# Minibinder variants against the molybdopterin synthase catalytic subunit

The target is the molybdopterin synthase catalytic subunit from Alphaproteobacteria.

Target sequence: MSQNFFVNISEDFLSVQKAIDFVDAKENGAADIFVGKVRNHNLGKEVTAVTYDAFTPLACNVMKKLCEEVIEKFGSQLRCYIEHYKGRLEIGGISVIIAVGSPHRDVSFKACRYLIEELKVRVPVWKQEHYVDGDANWLNGQALVEEK

Starting binder sequence: GFAGFLRRLLRQTEELARRARASKDLDEKAALAEQGEENAKIIVRWLKLYRIDKKEHGEPVDEEKIEEAMRYLREQARIGKRMAREAKEERARQ

Co-folded model of the target and the binder:
């Protein structure tokens, strides 16, 4: 059992401080933290809210694998945190937090980037954006994979 | 559970396809069809991951339901690709 990572799908609002506290350690001189938020627009339209859905057992198993891959690739001293929100979020709500604590900043950047990119493709979280154009857009669901 | 999650994704896939078919704006139609193709492919990828995960944990999986869903989604991806191409070709003739 590894205590070097934490993964979760949460129906409670996410806490940046919880992620910071988890990846902090005496031997780590760097932390990199990605905070994903609900924006007020998408594809030229004004967004009012986003609803996230997920299959928690698979999502957590995949996120665990991602953390194990990162620790194997970049070192056993890494501490990794991945938490994704499930439910409705208003503008500015935090949808995902990914944090990596490491001895050196270059490793934390690389590991965090790896987690972000792999999460978008492999973790089964689904979002539905709600637009100001009224209720007609409530059923427009999308996968988490975003265009680059 | 997984069955409920899959049903929600399939329902949204059908709805996107219906919107694409009904669209009178050829640019919108092409965009909706392309989104439908991409979403269908992503869900197939998730179904494959789910099957692998179940096998790795020695847990049972309803293979027939997964295969049926993947067949449907692959067909929806093919339909979306064709619809997007045809909408773009018609747009170009205008």

All structures are computer models, and every effect on binding is predicted from them rather than measured.

1. F2->I, I43->A and R45->P together give a far poorer predicted binder than the start, which remains the working design. In the starting binder, F2 in helix 1 rests on target F55, while in helix 2, I43 lies against target W126 and R45 grazes target V121. The variant cannot be placed reliably on the target. Proline probably disrupts helix 2, and the smaller side chains may weaken packing, but these effects cannot be separated here.

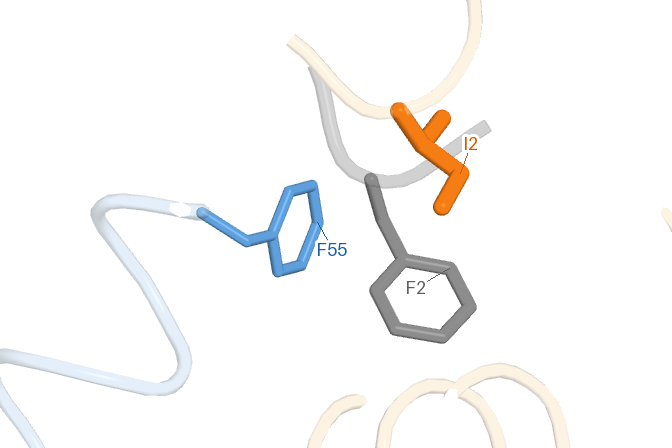
The F2->I edit beside target F55, with the old side chain in gray, the new one in orange and the target residue in blue. These views use one predicted model apiece and draw its polar contacts as dashes; only those that persist from model to model count as bonds in the text.

2. F5->I is expected to reduce affinity and is not kept. Binder F5, in helix 1, lies across target D53, A54 and F55, and with isoleucine there the model finds no dependable binding position. A short, branched side chain probably cannot cover this surface as a flat ring does.

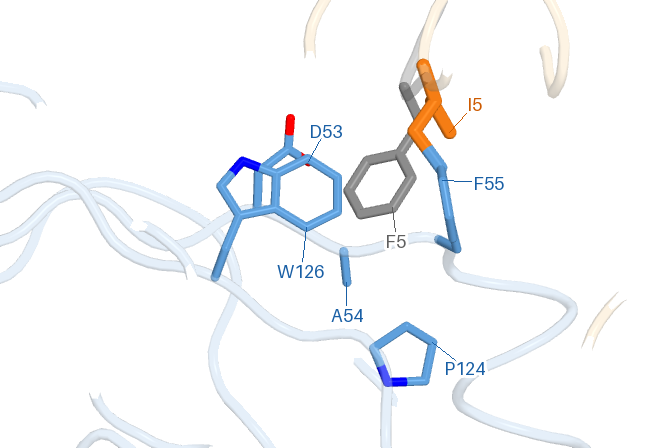
The F5->I edit with target D53, A54, F55, P124 and W126.

3. N39->H leaves predicted affinity about the same, so the working design keeps asparagine. Either side chain reaches from helix 2 to target W126. Elsewhere, binder I43 loses its contact with target W126, and binder L49 moves from target R122 to target L58, with no apparent net effect.

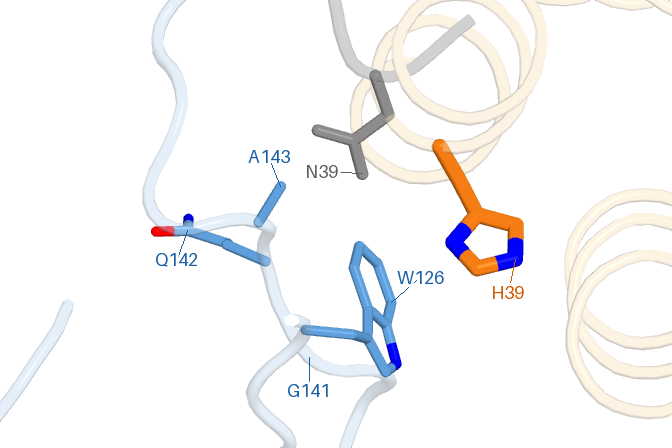
The N39->H edit with target W126, G141, Q142 and A143.

4. R8->K, Q12->V and R45->I together are expected to enhance affinity greatly, and all three enter the working design. In helix 1, binder K8 keeps the salt bridge that arginine makes with target D53, and position 12 changes partner from target W126 to target W138. In helix 2, binder I45 only brushes target V121, as arginine does. A nonpolar valine against a tryptophan ring is a plausible source of the gain, although no variant tests that edit alone.

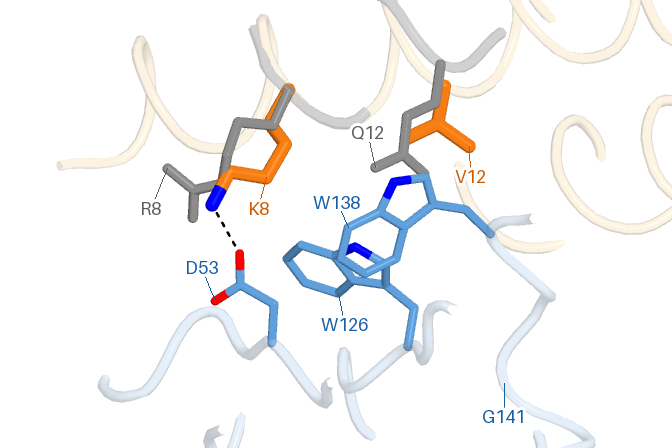
The Q12->V and R8->K edits with target D53, W126, W138 and G141.

5. With E38->L, the variant is far inferior by the score and is set aside. Binder E38, in helix 2, forms a hydrogen bond with target Q142, whereas the leucine variant has no trustworthy placement. A leucine side chain cannot make that bond, which may help to orient this version of the binder.

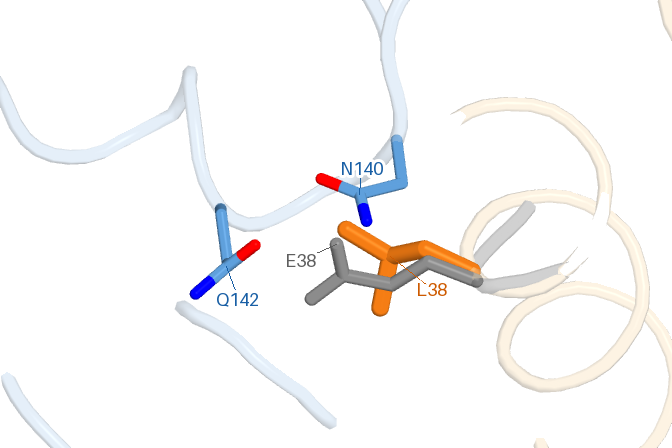
The E38->L edit near target N140 and Q142, with the variant laid onto the earlier design's pose.

6. G1->W makes a poorer predicted binder, and glycine stays. Binder G1, in the loop at the start of the chain, hardly reaches target F55, while tryptophan settles against it. The added contact does not explain the decline, though a bulky residue at the chain end may carry a cost of its own.

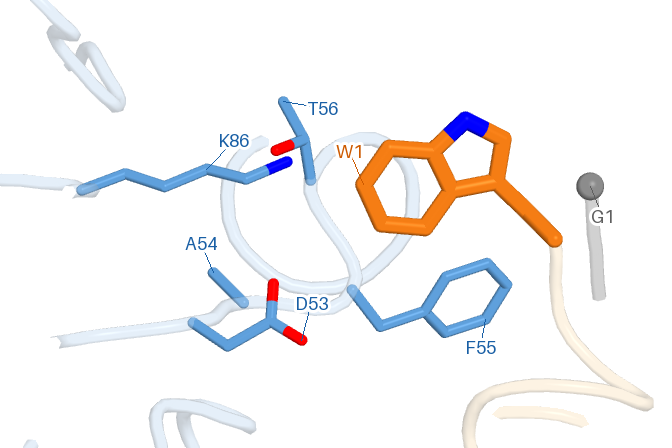
The G1->W edit with target D53, A54, F55, T56 and K86.

7. L9->I is far superior by the score and joins the working design. Binder L9, in helix 1, lies against target W126, but I9 has no lasting contact with the target. The binder shifts, giving up the packing of its F2 on target F55 and its V12 on target W138, as well as the hydrogen bond from its R19 to target N137. These losses do not account for the gain. Isoleucine branches closer to the backbone than leucine, which may let the helices sit more favorably on the target.

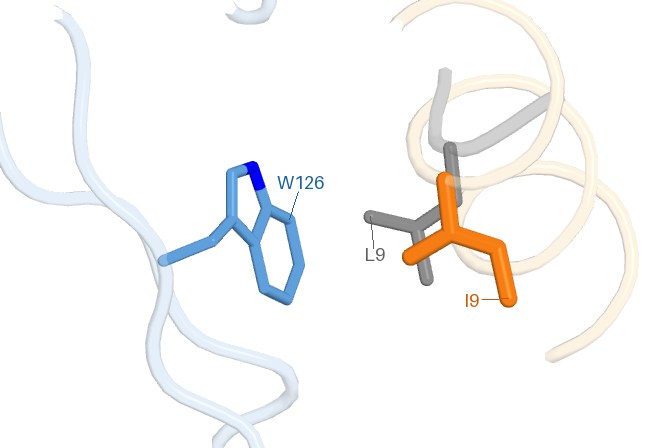
The L9->I edit beside target W126.

8. The F2->W variant is a poorer predicted binder and is dropped. Binder F2 now only skims target F55, and the larger tryptophan makes fuller contact with it. However, the binder moves, and its K8 no longer lies against target W126. Extra bulk at this end of helix 1 may draw the helix away from a better position.

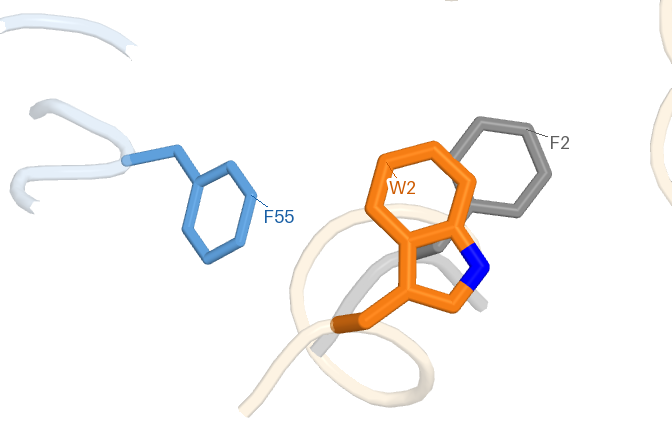
The F2->W edit beside target F55.

9. F5->Y is expected to reduce affinity sharply, so phenylalanine is retained. In the working design, binder F5 nestles among target F55, P124 and W126. Tyrosine instead touches target A54 and F55 and forms a hydrogen bond to the backbone of target P124. As the binder shifts, its F2 gains contact with target F55, and its I9 and V12 replace its K8 against target W126. Satisfying the hydroxyl probably displaces the ring from a nonpolar site that suits phenylalanine.

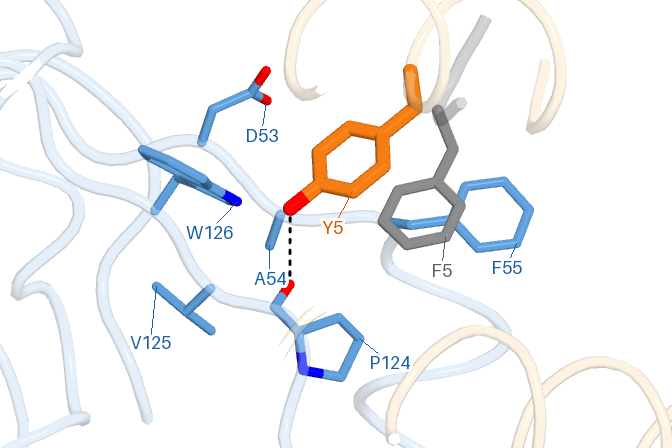
The F5->Y edit with target A54, F55, P124, W126 and their neighbors.

10. I42->K is inferior by the score and is not carried forward. Binder I42, in helix 2, makes only glancing contact with target K120 and V121. Lysine lies against both and donates a hydrogen bond to the backbone of target K120. The cost of partly burying a charge, here near another lysine, may outweigh the new contacts.

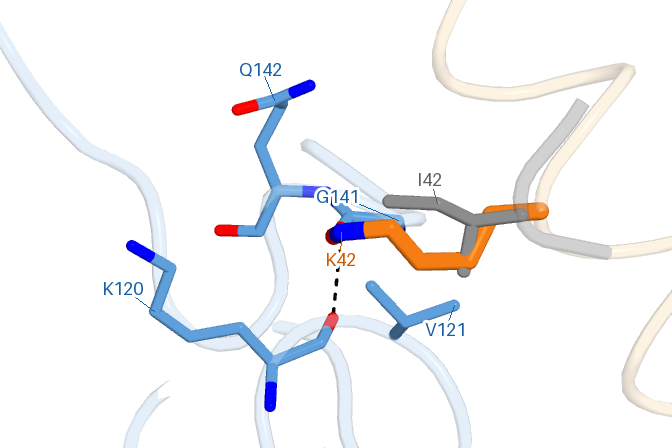
The I42->K edit with target K120, V121, G141 and Q142.

11. Combining R11->E, I45->F and Y50->W yields a poorer predicted binder, and none of the edits is kept. Binder position 11, in helix 1, has no stable target contact with either charge. In helix 2, position 45 adds target R122 to its contact with target V121, and position 50 adds target L58 to its contact with target F55. Binder F2 and L49 also gain contact with target F55 and L58 respectively, but binder F5 loses target P124. The larger rings may unseat F5, though the charge reversal could also contribute.

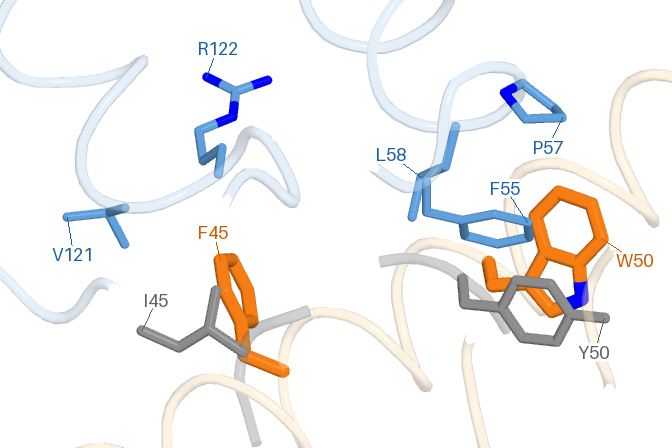
The Y50->W and I45->F edits with target F55, P57, L58, V121 and R122.

12. I43->N gives a better predicted binder, which becomes the working design. At this stage, neither side chain at this helix 2 position touches the target consistently, so the effect is probably indirect. The binder repositions, bringing its F5 onto target L58, its K8 onto target W138 and its V12 onto target W126. This closer fit of helix 1 may explain the improvement.

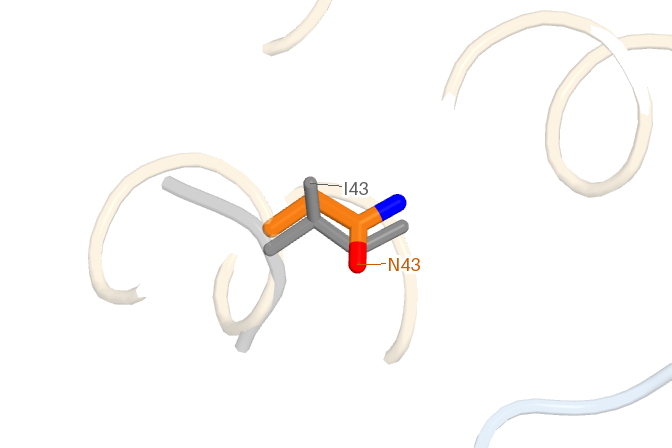
The I43->N edit, with no target residue close enough to be drawn.

13. N39->S is about level by the score, and the working design is unchanged. Binder N39 now just reaches target N140. Serine forms a hydrogen bond with that residue, and binder N43 gains one to it as well. These bonds may simply replace ones to water, bringing little net benefit.

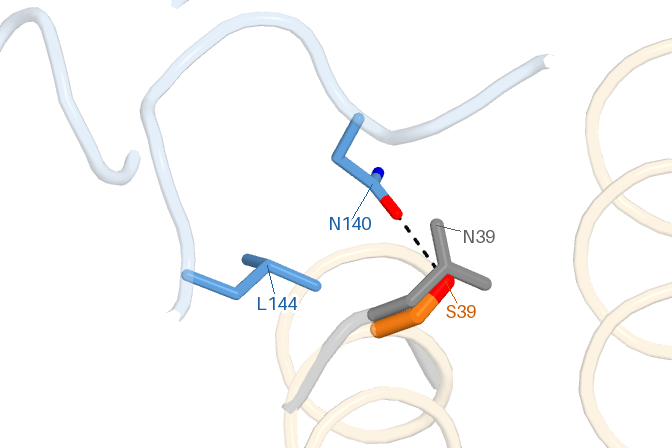
The N39->S edit with target N140 and L144.

14. W46->F is expected to reduce affinity, so tryptophan stays. Binder W46, in helix 2, donates a hydrogen bond to the backbone of target V121 and fits against target R122, V123, P124, W126 and N140. Phenylalanine keeps most of this packing but loses the hydrogen bond and target N140. Binder F5, K8 and I45 also part from target P124, W138 and V121 respectively, while binder K8, E15 and I42 gain packing on target D53, W138 and V121. Tryptophan's larger ring and its NH group probably help hold the surrounding interface in place.

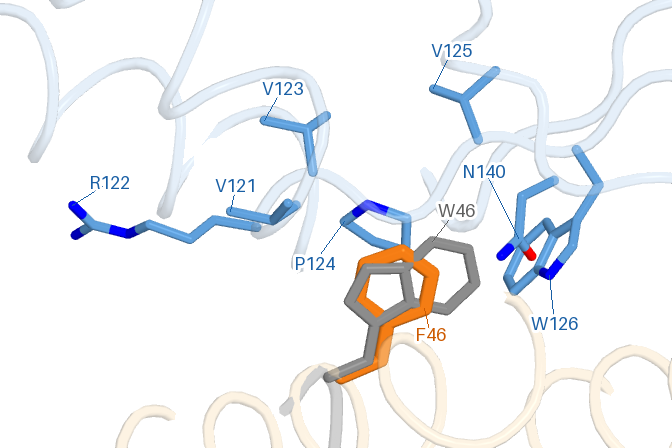
The W46->F edit with target V121 through W126 and N140.

15. The variant with E38->L, I42->Y and Y50->N is inferior by the score and is not adopted. All three positions are in helix 2. Binder position 38 trades a faint contact with target K120 for one with target Q142. Binder Y42 presses on target V121 and Q142, which isoleucine only grazes. Binder N50 merely brushes target F55 and L58, whereas Y50 rests on F55. Losing that aromatic contact is a plausible cost, but E38->L is unfavorable alone in variant 5, and no single edit can be blamed here.

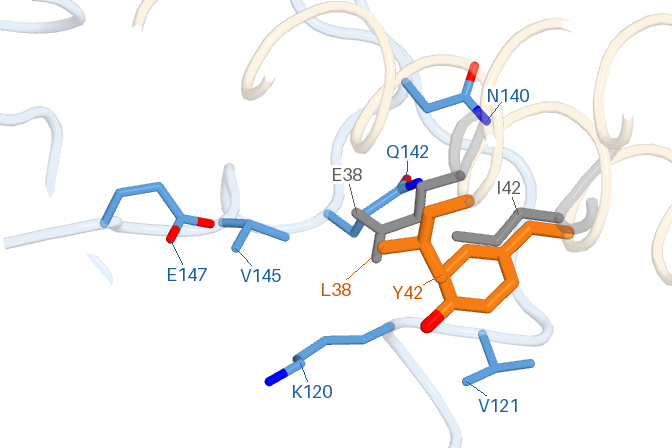
The I42->Y and E38->L edits with target K120, V121, N140, Q142, V145 and E147.

16. I42->D produces a far poorer predicted binder, and isoleucine is kept. Binder I42 lightly touches target K120, V121, N140 and Q142. Aspartate instead forms a salt bridge with target K65 as the binder shifts, and binder R19 loses its packing on target N137. As with lysine, a charge here seems to cost more than its new interaction returns, in this case perhaps by pulling the binder out of position.

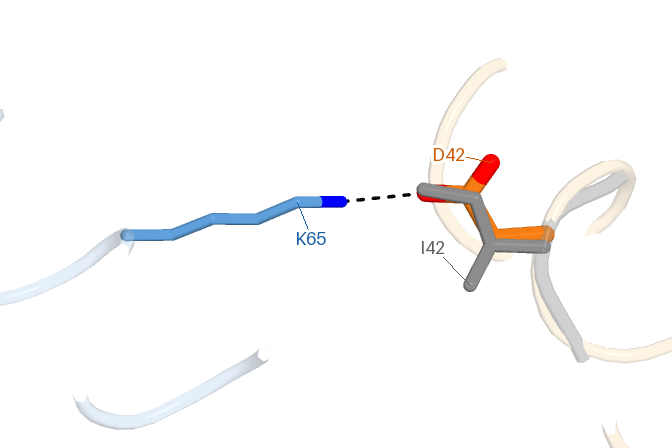
The I42->D edit near target K65, with the old binder laid onto the new pose.

The best design overall is variant 12, which carries R8->K, L9->I, Q12->V, I43->N and R45->I. It is a far better predicted binder than the start, and its interface is modelled with confidence.

Final binder sequence: GFAGFLRKILRVTEELARRARASKDLDEKAALAEQGEENAKINVIWLKLYRIDKKEHGEPVDEEKIEEAMRYLREQARIGKRMAREAKEERARQ

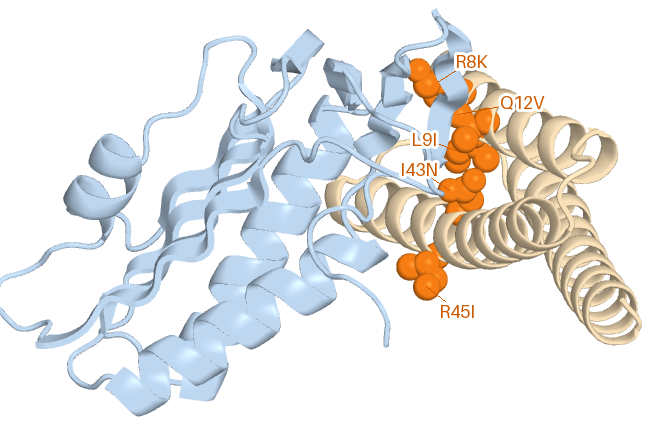
The whole final complex, with the target in pale blue, the binder in pale orange and the side chains that differ from the start as orange spheres.

The predictions favor a binder that covers the nonpolar surface around target F55, P124, W126 and W138 with closely fitted side chains. Binder position 5 prefers phenylalanine to isoleucine or tyrosine, and position 46 prefers tryptophan, with its bond to the target backbone, to phenylalanine. Around them, binder V12 meets target W126, W138 and L139, and binder L16, I45, L49 and Y50 cover target L139, V121, R122 and F55 respectively. Salt bridges join binder K8, R19 and E56 to target D53, D135 and K65, and binder D53 forms a hydrogen bond with target N61. These surrounding positions are not tested singly.

Isoleucine at binder position 9 and asparagine at 43 are also favored, apparently for how they seat the binder, while position 39 tolerates the polar replacements tried. The predictions argue against tryptophan at binder positions 1 or 2, leucine in place of E38, a charge at 42 and, less certainly, proline within helix 2. They favor preserving the fit of binder F5 and W46 over adding bulk or polar contacts around them.